Side-chain edits in a minibinder against a YhcH/YjgK/YiaL family protein

The target was a YhcH/YjgK/YiaL family protein from Enterobacterales, or possibly one domain of it. Its site combined a helix near the N-terminus, neighbouring strands and the C-terminal end of the chain.

Target sequence: MIYGSLYNPRFGRGLSPVLANILNTVRQYDLPGLALGRHEIDGDRVFMNVMEVVTEPAENKRAEIHQEYLDIQILIGGEERIDYGLPGSWDSDDPYDASKDLQMLDIKRSPQTLNLTPGMYVIFFPLEPHKPGCQVQEAKNIKKAVVKVHYELLL

Starting minibinder, 64 residues: QSFPADYYNSFIEALAENADDARATERLLAEAQAVFRYYGGEEARRLLERYEEEYRRVAEARSQ

The predicted pose of the binder on its target:
Amino acid sequence: MIYGSLYNPRFGRGLSPVLANILNTVRQYDLPGLALGRHEIDGDRVFMNVMEVVTEPAENKRAEIHQEYLDIQILIGGEERIDYGLPGSWDSDDPYDASKDLQMLDIKRSPQTLNLTPGMYVIFFPLEPHKPGCQVQEAKNIKKAVVKVHYELLL
Amino acid sequence: QSFPADYYNSFIEALAENADDARATERLLAEAQAVFRYYGGEEARRLLERYEEEYRRVAEARSQ
């Protein structure tokens, strides 16, 4: 897990050149005005889902992991809490859904919390559990982008 | 330009920024090899060959 801000003049410093390039590409979009839905950046290797959601209490949500893609979660507008953990921080889980690259679970050990403001990003690698869309204090309408990057770009 | 070419430019920039650090440049070489071999095809192969030439030039200059 790595986090930072697109507004940092030195964003992407210390990241792989692939991730730095992808973040720089995403930063060039007019994110506040970008249409909802899927945007292809490099076919199925790199794409971005733009969405608007209402945040919910963290206790009403479950965490997720992915196996094929990493997430770059970017807050465009509003405020969002994302709870997260390390690989293996859970005891039991639902079956992995390969059609969605998704497995639901509950983090048990050493849960962590990140509060995002607009322009912040967080990178979750495969098998890193995260619970996005949580409210900070109260339910908020948020706009966000989730960039999916195929894990083989980062071997 | 194409995404392999965009990645090449990013790797070249990182190589130049880390030219005096042998371990960083070796890591960048391994990362570049992985991504361009994953893409495959003639363009990615040519870009990797060009990157490897620049790596060797940087590494040789450091050892002098």

Both the structures and the direction of each change in binding were computed, and neither was checked by experiment.

The binder met the site with two helices. On helix 1, Phe3 lay against the target's Ile41 and Asp42, while Tyr7, Ser10 and Phe11 together covered the target's Pro17, Val18 and Asn21. Helix 2 ran from the target's Pro17 towards its Arg45 and C-terminal residues. Each mutant was made from the running best, initially this design, and compared with it.

Changing Ala34 to His, in helix 2, was predicted to boost binding greatly. Alanine had touched only the target's Leu155. Histidine packed against the target's Leu154 as well and hydrogen-bonded to the backbone of its Glu152 and Leu154, while the binder's Glu31 gained contact with target Leu155. A ring that can both pack and pair with exposed backbone probably suited this chain end. His34 was carried forward.

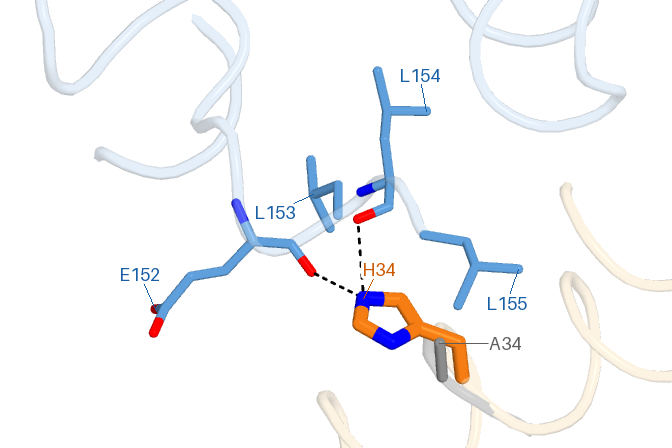
Ala34 to His, with the old side chain gray, the new one orange and target Glu152, Leu153, Leu154 and Leu155 blue. These views use one predicted model apiece and draw its polar contacts as dashes; the discussion ignores those that don't recur across predictions.

With Val35 to Trp, also in helix 2, predicted affinity was much lower. Valine had rested on the target's Val18, and the mutant could not be placed reliably on the target. The indole was probably too bulky for the space.

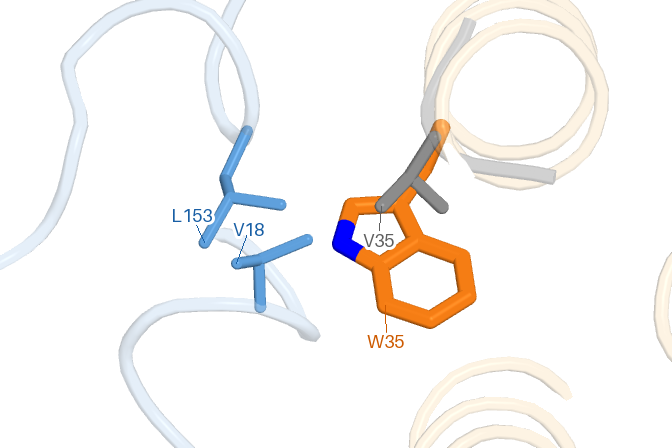
Val35 to Trp beside target Val18 and Leu153.

Glu31 to Leu, a turn earlier, was predicted to diminish binding. Glutamate had lain against the target's Leu155, whereas leucine met the target's Phe125 and Glu128, with the binder in a different pose. Replacing a charged side chain with a hydrophobic one may have favored another surface over the original site.

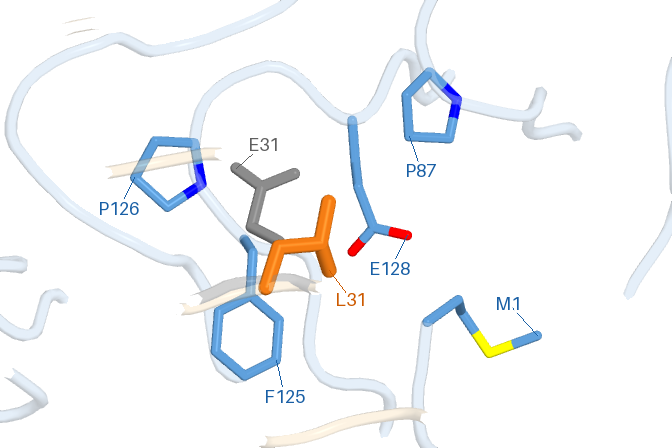
Glu31 to Leu near target Phe125, Pro126 and Glu128, with the old binder laid onto the new pose.

In helix 1, Phe11 to Leu gave a far lower predicted affinity. The aromatic ring had covered the target's Pro17 and Val18, and no dependable pose emerged with leucine. Hydrophobic character alone was apparently not enough here.

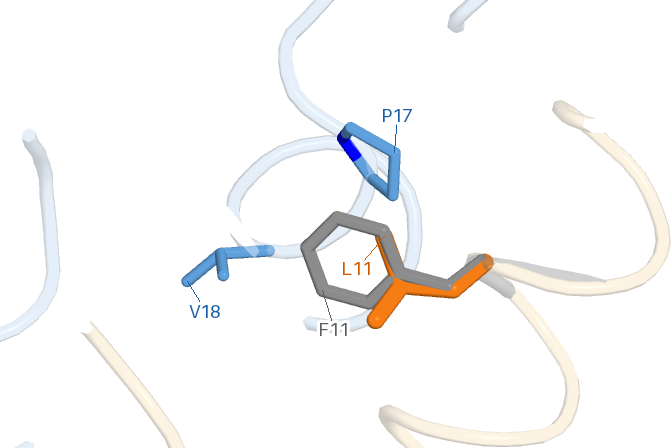
Phe11 to Leu, overlaid on the earlier pose beside target Pro17 and Val18.

For Asp6 to Ser, early in helix 1, predicted affinity was higher. Aspartate had only grazed the target's Asn21, but serine hydrogen-bonded to it, and the binder's Phe3 gained contact with target Ile22. A small hydroxyl, able to donate or accept a hydrogen bond, plausibly made a better partner for the asparagine. Ser6 joined His34 in the running best.

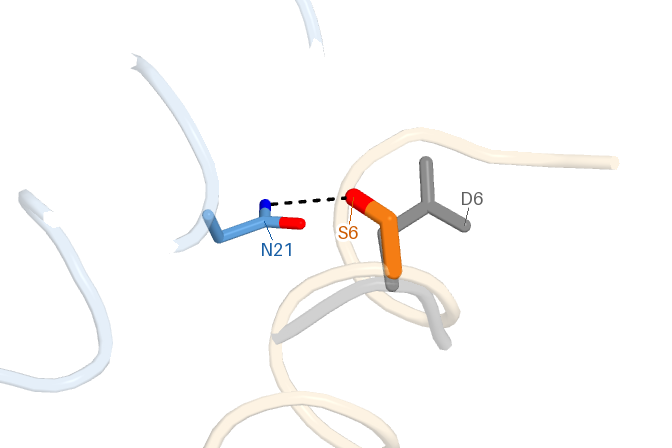
Asp6 to Ser beside target Asn21.

Tyr38 to Trp, in helix 2, was predicted to diminish binding sharply. Tryptophan kept tyrosine's contacts with the target's Arg45, Glu152 and Leu153 and added its His150, while the binder's Tyr7 reached target Leu153. However, the binder's His34 lost its hydrogen bond and packing with target Leu154, and Phe3 lost target Ile22. The larger ring seemed to gain contact at the expense of more useful interactions.

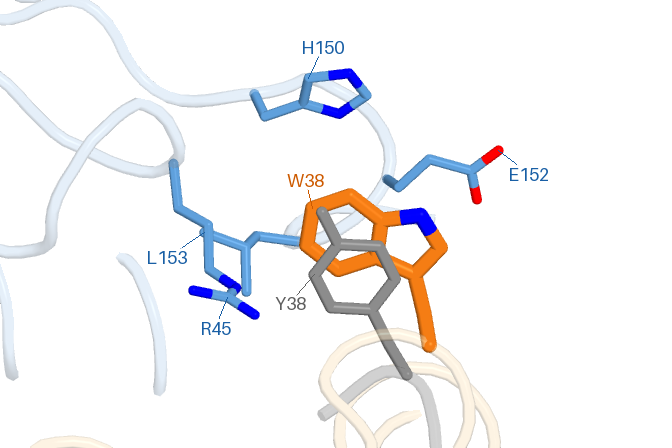
Tyr38 to Trp among target Arg45, His150, Glu152 and Leu153.

Changing Phe11 to Ser lowered predicted affinity. Serine still touched the target's Pro17 but no longer reached its Val18. Nearby binder residues shifted: Tyr7 and Glu31 gained contacts on that patch, while Phe3, Tyr7 and Ser10 lost packing on target Ile41, Asn21 and Pro17, respectively. This rearrangement apparently did not make up for the ring. The contacts did not explain why serine cost less than leucine had.

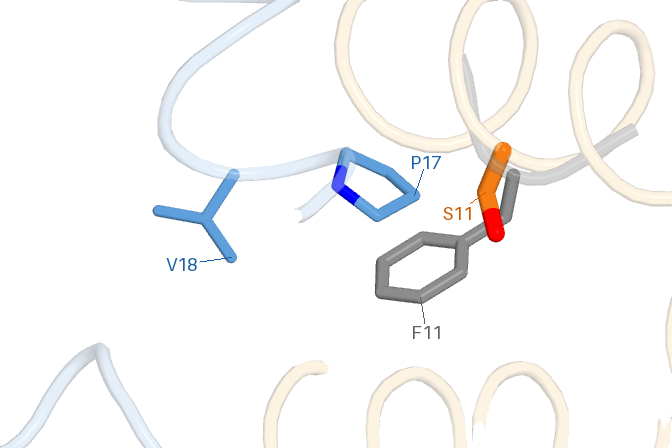
Phe11 to Ser beside target Pro17 and Val18.

Phe11 to Val was predicted to diminish binding greatly, and no convincing complex was obtained. A short, branched side chain presumably could not reproduce the broad face that phenylalanine offered the target's Pro17 and Val18.

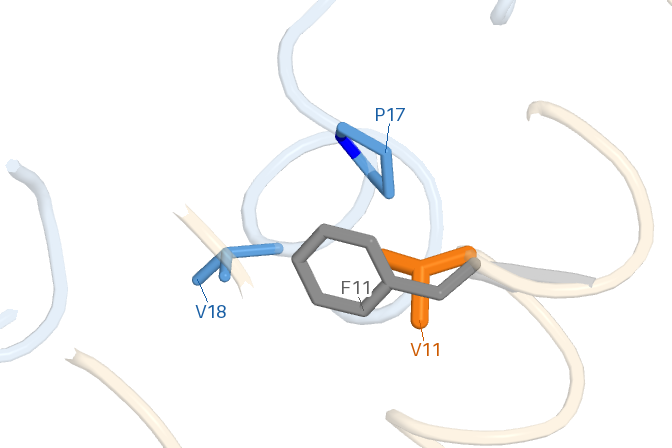
Phe11 to Val, overlaid on the earlier pose beside target Pro17 and Val18.

Ala30 to Lys, in helix 2, left predicted affinity about the same and was not kept. Both residues merely brushed the target's Leu155, suggesting a rim position with room for extra length and charge.

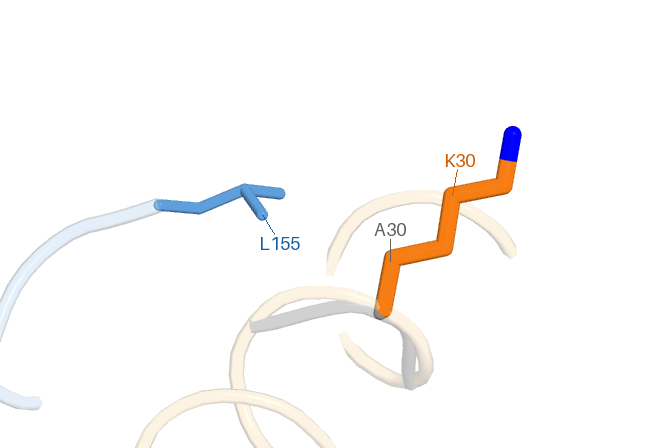
Ala30 to Lys near target Leu155.

With Glu17 to Asp, in the binder's helix 1, predicted affinity was essentially unchanged. Glutamate had made a glancing contact with the target's Arg10, and the shorter aspartate had no consistent partner. The binder's Phe3 also lost target Ile22, without evident cost. The running best retained Glu17.

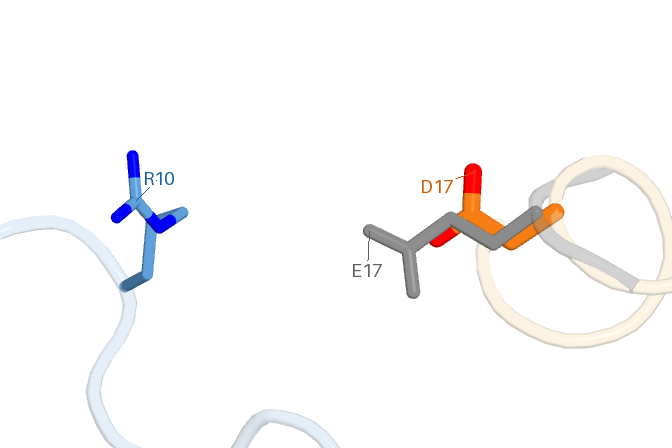
Glu17 to Asp near target Arg10.

Together, Ala14 to Tyr in helix 1 and Leu28 to His in helix 2 made predicted affinity much lower. Leucine had packed against the target's Pro17 and alanine had just reached it, but the mutant's placement was uncertain. Crowding by tyrosine or the polarity of histidine could have been responsible, as neither was tested alone.

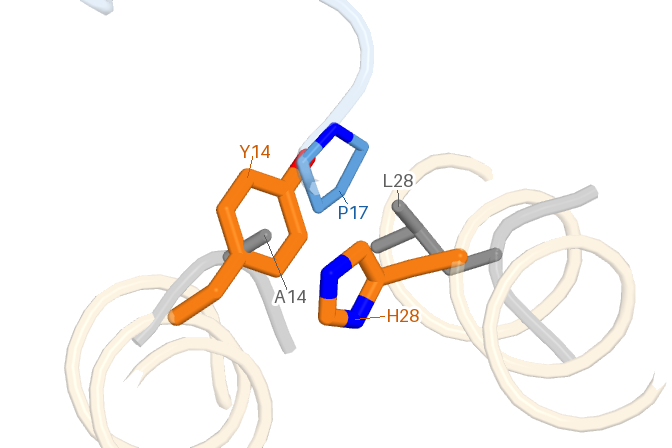
Ala14 to Tyr and Leu28 to His around target Pro17.

The mutant combining Phe11 to Ile with Glu31 to Asp had a far lower predicted affinity and no trustworthy pose. It removed the ring over the target's Pro17 and Val18 and shortened a glutamate that, in the running best, hydrogen-bonded to target Ser16 and touched target Leu155. The outcome matched other losses of Phe11, although the two effects could not be separated.

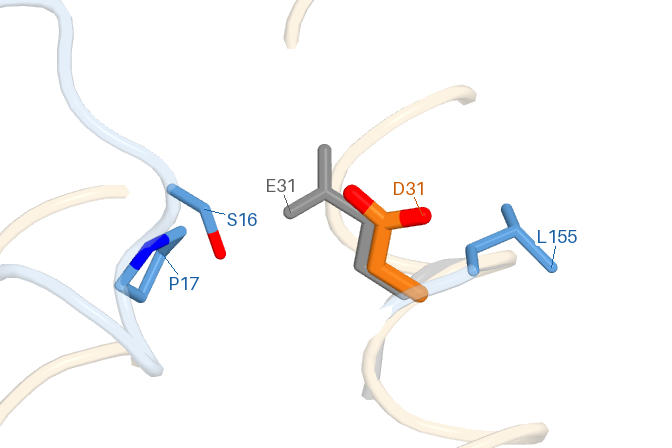
Glu31 to Asp, overlaid on the earlier pose near target Ser16, Pro17 and Leu155.

Phe3 to Lys, at the start of helix 1, was predicted to diminish binding severely. Phenylalanine had bridged the target's Ile22, Thr25, Ile41 and Asp42, whereas the mutant had no well-defined position on the target. A flexible, charged chain probably suited the two isoleucines poorly, despite the aspartate nearby.

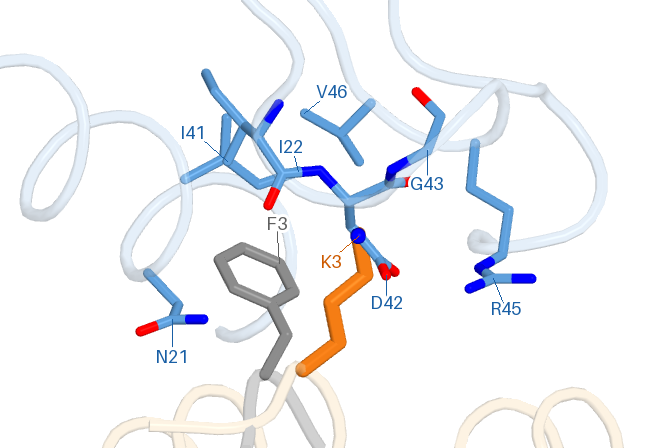
Phe3 to Lys, overlaid on the earlier pose among target Ile22, Ile41, Asp42 and Val46.

Pairing Ala30 to Val with Glu31 to Leu gave a much lower predicted affinity. In an altered pose, valine packed against the target's Tyr151, Leu154 and Leu155, and leucine against its Pro126 and Tyr151. Glutamate's hydrogen bond to target Ser16 was gone. Both mutants carrying Leu31 had changed pose, suggesting that glutamate helped to locate the binder, although valine's share remained unknown.

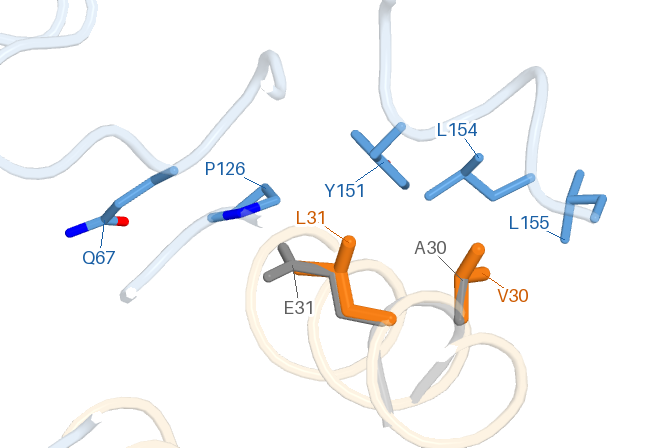
Ala30 to Val and Glu31 to Leu near target Pro126, Tyr151, Leu154 and Leu155, with the old binder laid onto the new pose.

Tyr7 to Leu in helix 1, together with Leu28 to Phe in helix 2, was predicted to boost binding. Leu7 kept contact with the target's Val18 and Asn21, and Phe28 with its Pro17. The binder's Phe3 gained target Val46 and its Ala14 settled against target Pro17, although its Tyr39 lost target Leu153. The pair may have improved the hydrophobic fit around the target helix, but neither edit could be credited alone. Both were carried forward.

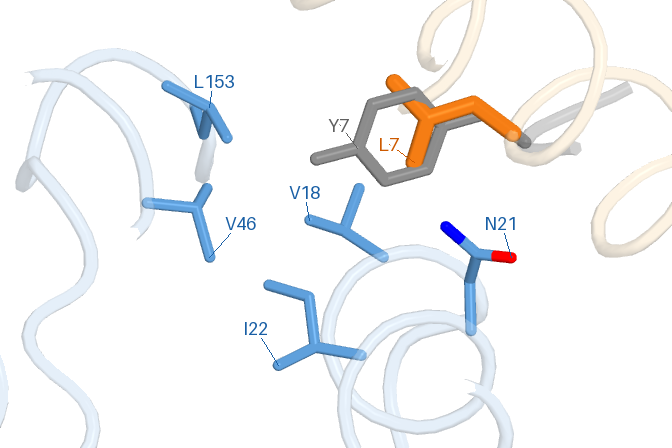
Tyr7 to Leu among target Val18, Asn21, Ile22, Val46 and Leu153.

For Val35 to Phe, predicted affinity was far lower. Phenylalanine touched the target's Val18 and Leu153, as valine had. The binder's Ser6 and Ser10 gained hydrogen bonds to target Asn21, and its Tyr38 gained one to target Glu152. However, Ser10 lost its hydrogen bond to the backbone of target Pro17, and both Ser10 and the binder's Ala14 stopped packing on that proline. As with tryptophan, extra bulk probably disturbed the seating of the helices.

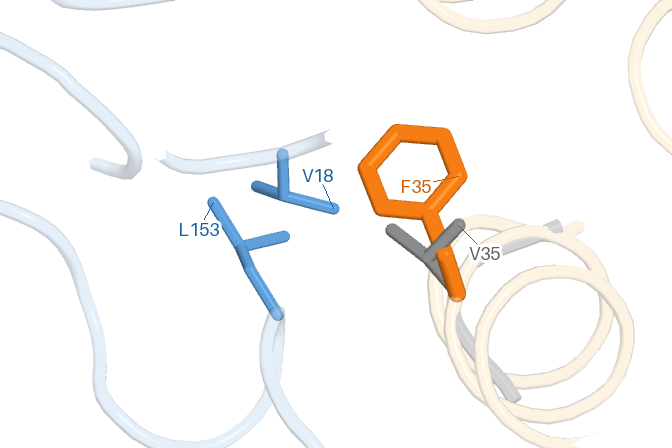
Val35 to Phe beside target Val18 and Leu153.

The best design in the series carried Ser6, Leu7, Phe28 and His34. Its predicted affinity was much higher than that of the starting design, and its interface was modelled with confidence.

Final sequence: QSFPASLYNSFIEALAENADDARATERFLAEAQHVFRYYGGEEARRLLERYEEEYRRVAEARSQ

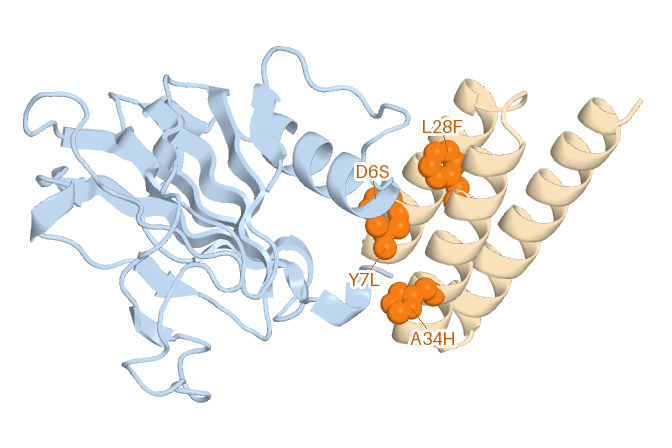
The final complex, with the target pale blue, the binder pale orange and side chains that differ from the start as orange spheres.

Overall, the predictions favored a close hydrophobic fit around the target's Pro17 and Val18, supplied by the binder's aromatic Phe11, compact Val35 and the pairing of Leu7 with Phe28. They also favored the binder's Phe3 against target Ile22, Ile41 and Val46. Polar binder residues bordered this core: Ser6 bonded to target Asn21, Glu31 to target Ser16, and His34, which gave the largest predicted gain, to the target's C-terminal backbone. The binder's Ser10 and Tyr39 also made hydrogen bonds but were never varied, while positions 17 and 30 tolerated the single edits tried. The predictions argued against replacing Phe3 or Phe11, putting leucine at position 31, or enlarging Val35 or Tyr38, even when the added bulk brought new contacts.